Antibody Fv design against a Sporosarcina protein-tyrosine-phosphatase

Target phosphatase: MPIEENANMGEGIEIEEYNNLVKRVERNLLPLAVNGKYMIIEFADQEIPSIALNIFYELQLLGYVPIIANSEINSDFRCNPTKLYRFVAKGALVQIDESSIIGRKGKSVKKFVMKLCKHNLVHFVSSNIDDFADNLFFSKMANNYLRKKFPSHFVNYLQENAKHVRNGDFFHTRTPIKFK

Starting Fv: VH: QVQLVQSGAEVKKPGSSVKVSCKASGGIFSYSVISWVRQAPGQGLEWMGWIDIDDGTTNYAQKFQGRVIITADESSNTAYMELNSLKSEDTAVYYCAKKVYKIRISGSGPFNTYRYIWGQGTMVTVSS VL: DIVLTQTPLSLPVSLGDQASISCRSSQSLSNIDGDSILHWYLQKPGQSPKLLIYKTSNRASGVPDRFSGSGSGTDFTLKISRVEAEDLGVYFCSQKRFKSPITFGAGTKLELK

Here is the predicted structure of the unmutated complex.
Amino acid sequence: MPIEENANMGEGIEIEEYNNLVKRVERNLLPLAVNGKYMIIEFADQEIPSIALNIFYELQLLGYVPIIANSEINSDFRCNPTKLYRFVAKGALVQIDESSIIGRKGKSVKKFVMKLCKHNLVHFVSSNIDDFADNLFFSKMANNYLRKKFPSHFVNYLQENAKHVRNGDFFHTRTPIKFK
Amino acid sequence: QVQLVQSGAEVKKPGSSVKVSCKASGGIFSYSVISWVRQAPGQGLEWMGWIDIDDGTTNYAQKFQGRVIITADESSNTAYMELNSLKSEDTAVYYCAKKVYKIRISGSGPFNTYRYIWGQGTMVTVSS
Amino acid sequence: DIVLTQTPLSLPVSLGDQASISCRSSQSLSNIDGDSILHWYLQKPGQSPKLLIYKTSNRASGVPDRFSGSGSGTDFTLKISRVEAEDLGVYFCSQKRFKSPITFGAGTKLELK
């Protein structure tokens, strides 16, 4: 007799149904795109499934730009940051929660975020991804910390990127830097 | 919907080997991690190992190191578990399982992140 | 491998009793985002195991309110506020920490006195 798993109690998109992705985007996901162009995506699991790159590629073929949220607290990205680099090298953007920058999620997460910034793997910072359009700006504390650690042009870059995402504008990103 | 269908029951003599198959249908086999778990009569669940279909990497429970071989054939969407040097205590139902991955688009509401799909089980009986 | 130690291994009860089952992990099961990856299964006599509680305290679909889970770090507890006949069987804790093998506790048999 099979062992039953019955924990499917929320909204989410099972990526194992990849062959239905186009229909799901057209029917269910388009209203969630920021200004019809950007899709802010979280991985529900601590393991990043390898098919995710293919899914991101298909979304881009449909005209959307995927943004990975909360990568700094994902165990697989933290242990294997080259995976995050691969997503960015293939056109994904990365959002970081400001609480990670100011240390509220611990020193290890903060250190990881600083490493990502040095590798051009952070595109904007926000405070609430579920209401991104109304939460573009990061706190005075996060701003002060970033300007202490990075040149002003980098912090301005992060701020301008967030505005472009909200407005649905194309913008150029800095070339991601591989991990050794 | 993804289903895992396992090979039929087997009766084996001590010292022999068994190879149980687990075929995935109605979904994606590539990029999966397939786990093997067994349950002896009247006992608990015992994890044996897994295989990552994407790169062929395996991880075996310490108890089964040297006796278990987990493989996969992407062309047939089938994973296999082979257990060697069978003993009477290896009499059990053997299960395969895979995790279902989910993604969330911001603004879609909260979601539950935990789901596995299990095969129906394969009874292996080891007796003289 | 992460070892899960359940106590007791056998728990005789009368119907209507409260029951409490412990699971202790050899390593912390906490994630950075606060989730604990400890799950509970029930296998009733003659049936396949079924998910009861996931991520420490969340009841699976169709699981009655009398079941509750709690704990953090290395120490986890499943409680039944009022045991009914259909609750008899073997309870297993389970975990899947990132990059660790899935492991199970040895089980706790809930049985009538």

The site combines the target's N-terminal loop region, its strand at Met39 to Phe43, and nearby helices and acidic loops. The heavy-chain CDR-H3 makes backbone hydrogen bonds with target Ile13 and Ile15 and with target Ile40, Glu42 and Ala44, while light-chain loops cover target Ile73 to Cys79. Residues are numbered sequentially along each chain, not by an antibody scheme. All structures and binding effects here are computed, so experiments might show something different.

Each design modifies the baseline, the best design so far, which begins as the starting Fv.

1. Which is predicted to bind more strongly, the baseline or a design with heavy-chain I103K, P110S and R115Q? Result: The baseline, by far. Heavy-chain Ile103 rests against target Ile15 and Phe43, Pro110 makes a backbone bond to target Glu11, and Arg115 forms a salt bridge with target Glu14. The variant has no reliable pose. Putting charge among hydrophobic residues and removing a salt bridge could both hurt, but their effects cannot be separated.

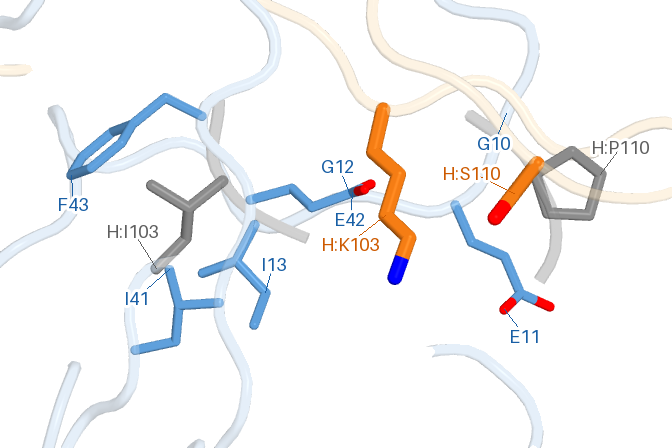
Heavy-chain I103K and P110S are overlaid on the baseline pose near target Glu11, Ile13 and Phe43, with old side chains gray, new ones orange and target residues blue. Each close-up shows one of several predicted models, with close polar atoms joined by dashes; the text goes by what most predictions agree on, which may be fewer bonds.

2. Do heavy-chain Y101G and light-chain I32L leave predicted affinity intact? Result: No, it drops sharply. Heavy-chain Tyr101 touches target Ile15, Asp45 and Pro49 and hydrogen-bonds to target Glu47; light-chain Ile32 meets target Ile73, Arg78 and Val109. The variant cannot be placed with confidence. Glycine removes a well-packed ring and may loosen the loop, though this design does not isolate that change.

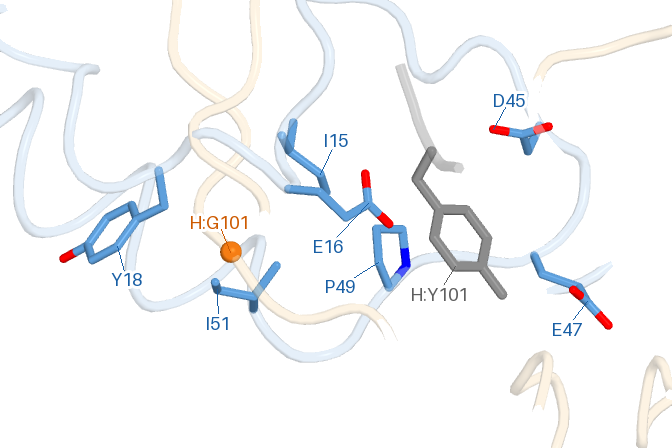
Heavy-chain Y101G is overlaid on the baseline pose near target Ile15, Asp45, Glu47 and Pro49.

3. Which way does modelled binding move with heavy-chain D54E, S106T and S108F? Result: Downward. Heavy-chain Glu54 gains a hydrogen bond to target Ser50, and heavy-chain Phe108 leans on target Asp130. Heavy-chain Thr106 keeps its backbone bond to target Ile40 and reaches target Leu32, but lacks serine's hydrogen bonds to target Ile129 and Asp130. Offering that aspartate a nonpolar ring in place of a hydroxyl may be a poor exchange.

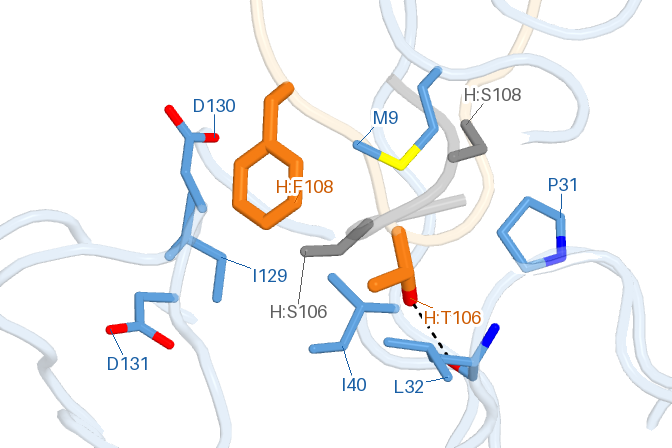
Heavy-chain S106T and S108F appear with target Leu32, Ile40, Ile129 and Asp130.

4. Is a design with heavy-chain G27Y and light-chain I32W and F98N expected to bind worse than the baseline? Result: Yes, far worse. Light-chain Phe98 covers target Glu47, Ser75, Asp76 and Cys79, a surface asparagine is probably too small to span. The other changes add bulk near target Glu16 and Ile73. Without a dependable pose, the cause remains uncertain.

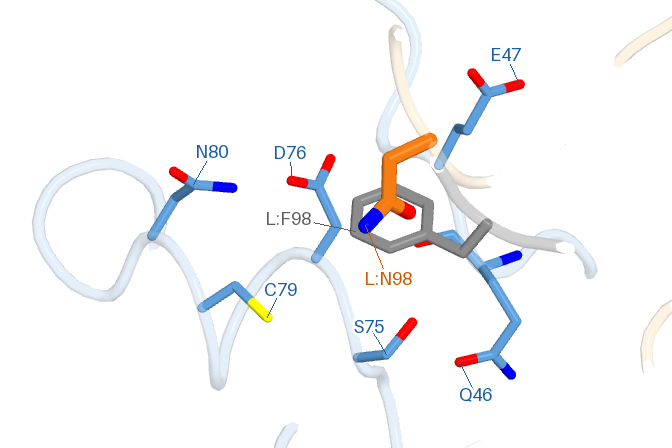
Light-chain F98N appears with target Glu47, Ser75, Asp76 and Cys79.

5. Is the computed effect of light-chain Y54A on affinity enhancing, neutral or detrimental? Result: Neutral. This framework tyrosine touches target Ala7, whereas alanine makes no lasting contact, suggesting that the interaction contributes little. The change is not kept.

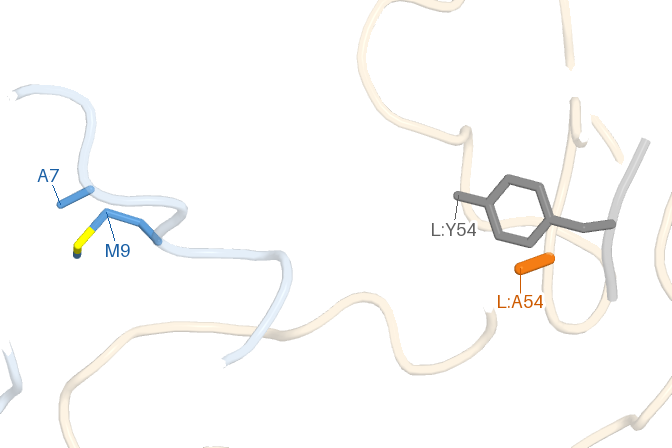
Light-chain Y54A appears with target Ala7 and Met9.

6. Do heavy-chain G27L and Y31F with light-chain Y54R push predicted affinity up or down? Result: Down, steeply. Heavy-chain Tyr31 lies against target Ser50 and Ile51 and hydrogen-bonds to target Asn54, and phenylalanine lacks the hydroxyl for that bond. Leucine may also crowd the loop near target Glu16, while arginine adds charge near target Ala7. Both designs replacing heavy-chain Gly27 fare badly, but neither isolates it or yields a trustworthy pose.

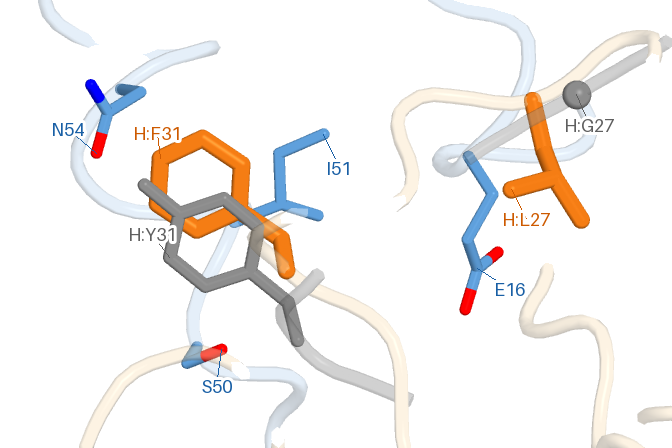
Heavy-chain Y31F and G27L appear with target Glu16, Ser50, Ile51 and Asn54.

7. Which is predicted to bind more strongly, the baseline or a design with heavy-chain V100I and S106R? Result: The variant appears stronger. Heavy-chain Ile100 keeps valine's contact with target Glu14 and extends to target Glu16. Heavy-chain Arg106 retains the backbone bond to target Ile40, trading serine's other hydrogen bonds for a salt bridge with target Glu42 and a hydrogen bond to target Gln95. A long, positive side chain plausibly suits this acidic patch, although either change could be responsible. Both enter the baseline.

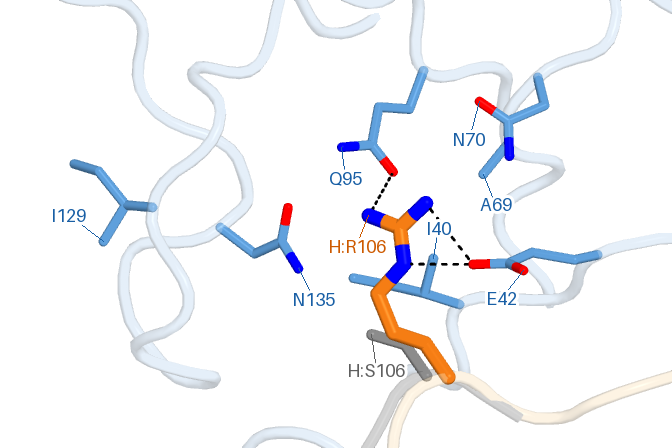
Heavy-chain S106R appears with target Ile40, Glu42, Gln95 and Ile129.

8. Does modelled affinity stay intact with heavy-chain I28F and light-chain S61A and F98I? Result: No, it falls greatly. Heavy-chain Ile28 sits against target Tyr18 and Ile51, where a ring may not fit, and light-chain Ser61 only grazes target Asn6. Light-chain Phe98 again loses its flat aromatic face, which branched isoleucine may not replace. These are tentative readings because the variant's placement is uncertain.

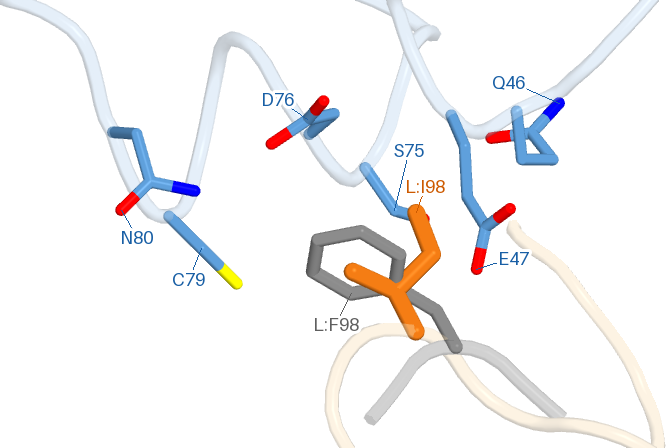
Light-chain F98I appears with target Glu47, Ser75, Asp76 and Cys79.

9. Which way does predicted binding move with light-chain I32L alone? Result: It stays about flat. Leucine keeps the contacts with target Ile73 and Arg78 but loses target Val109, so a similar hydrophobic side chain seems adequate. This points to heavy-chain Y101G as the likelier problem in design 2, although the baseline differs. The change is not adopted here.

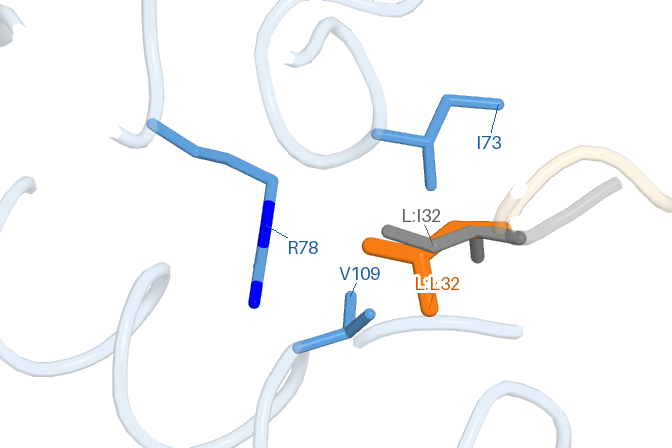
Light-chain I32L appears with target Ile73, Arg78 and Val109.

10. Is the heavy-chain I105V design expected to bind worse than the baseline? Result: No, they are comparable. Isoleucine meets target Leu29, Leu32, Met39 and Ile41, while the shorter valine reaches only the two leucines. This hydrophobic patch apparently tolerates one less carbon, and the baseline stands.

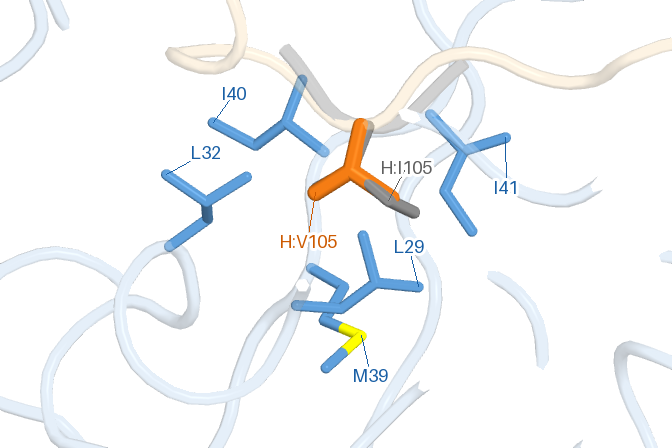
Heavy-chain I105V appears with target Leu29, Leu32, Met39 and Ile41.

11. Is the computed effect of heavy-chain K102E on affinity enhancing, neutral or detrimental? Result: Enhancing. The backbone bonds to target Ala44 and Asp45 persist, while packing shifts from target Gly12 and Glu14 to Gly12 and Ile13. Nearby, heavy-chain Pro110 gains a backbone bond to target Glu11, and heavy-chain Phe111 reaches target Phe43. Charge pairing does not explain a glutamate helping beside acidic residues; the loop may simply settle better. The change joins the baseline.

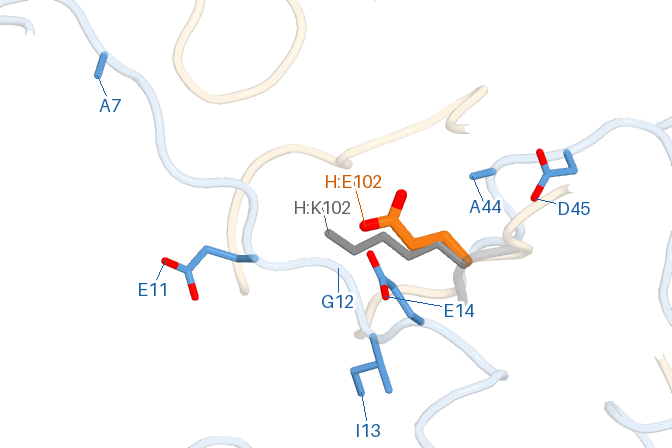
Heavy-chain K102E appears with target Gly12, Ile13, Glu14, Ala44 and Asp45.

12. Does light-chain K99G push predicted affinity up or down? Result: Neither, it seems. Lysine touches target Cys79, and glycine has no stable contact. Some heavy-chain CDR-H3 contacts also shift, but the lysine looks dispensable. The baseline is unchanged.

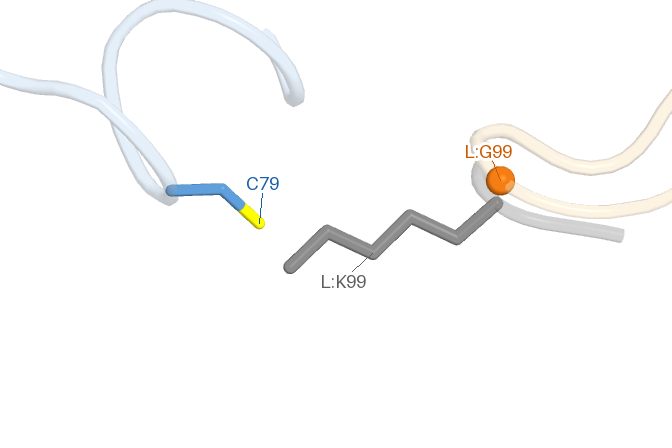
Light-chain K99G appears with target Cys79.

13. Which is predicted to bind more strongly, the baseline or a design with heavy-chain G107F and T113V and light-chain D33E? Result: The baseline, by a wide margin. Heavy-chain Gly107 skims target Leu32, and its replacement only brushes target Met9. Heavy-chain Val113 settles against target Ala44, and light-chain Glu33 keeps the contact with target Ile73. Meanwhile, heavy-chain Arg106 loses its salt bridge to target Glu42 and hydrogen bonds to target Gln95 and Asn128. Replacing the neighboring flexible glycine may redirect that arginine, though no change is isolated.

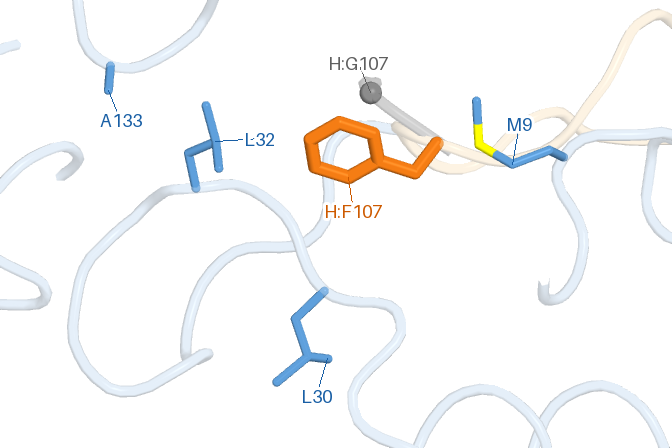
Heavy-chain G107F appears with target Met9, Leu30, Leu32 and Ala133.

14. Do heavy-chain E102S and F111P with light-chain I32L leave predicted affinity as it is? Result: No, it increases. Heavy-chain Ser102 gives up packing against target Gly12 and Ile13 but keeps both backbone bonds. Of phenylalanine's contacts with target Glu42, Phe43 and Ala44, heavy-chain Pro111 retains only Ala44. Light-chain Leu32 meets target Ile73, Arg78 and Val109, where this baseline's isoleucine meets only Arg78. Proline may stiffen the loop helpfully, and I32L alone is neutral in design 9, but no single change can take the credit. All three are kept.

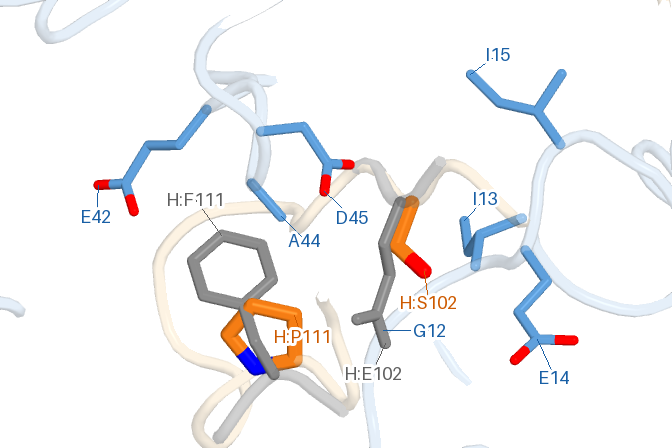
Heavy-chain E102S and F111P appear with target Gly12, Ile13, Glu42, Ala44 and Asp45.

Design 14 is the best overall, carrying heavy-chain V100I, K102S, S106R and F111P and light-chain I32L. It is predicted to bind far better than the starting Fv, with a confidently modelled interface.

Final Fv: VH: QVQLVQSGAEVKKPGSSVKVSCKASGGIFSYSVISWVRQAPGQGLEWMGWIDIDDGTTNYAQKFQGRVIITADESSNTAYMELNSLKSEDTAVYYCAKKIYSIRIRGSGPPNTYRYIWGQGTMVTVSS VL: DIVLTQTPLSLPVSLGDQASISCRSSQSLSNLDGDSILHWYLQKPGQSPKLLIYKTSNRASGVPDRFSGSGSGTDFTLKISRVEAEDLGVYFCSQKRFKSPITFGAGTKLELK

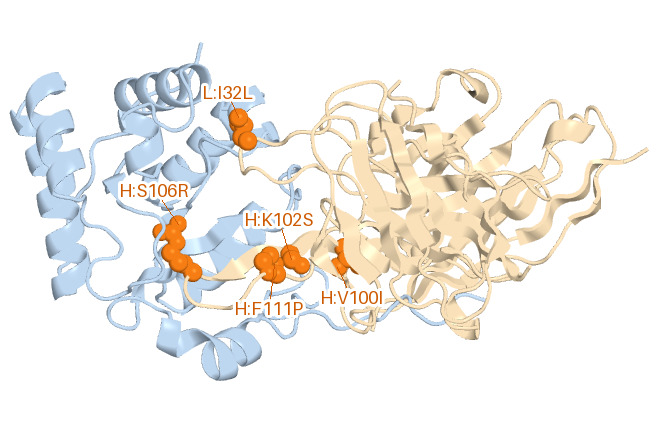
The final complex shows the target in pale blue and the binder in pale orange, with side chains that differ from the start as orange spheres.

The predictions favor a heavy-chain CDR-H3 whose backbone pairs with the target around Ile13 to Ile15 and Ile40 to Ala44. On the heavy chain, they favor an aromatic residue at 101, aliphatic residues at 100, 103 and 105, and arginine at 106. Heavy-chain Lys99, Arg104 and Arg115 supply further salt bridges to target acids, though none is tested alone. Heavy-chain position 102 bonds through its backbone and needs no positive charge, and the best design combines serine there with proline at 111. On the light chain, the predictions favor leucine or isoleucine at 32 and retaining Phe98, while Tyr54 and Lys99 matter little. Judging from combined changes, they disfavor charge at heavy-chain 103, bulk at heavy-chain Gly27 or Gly107, and removing the rings of heavy-chain Tyr101 or light-chain Phe98.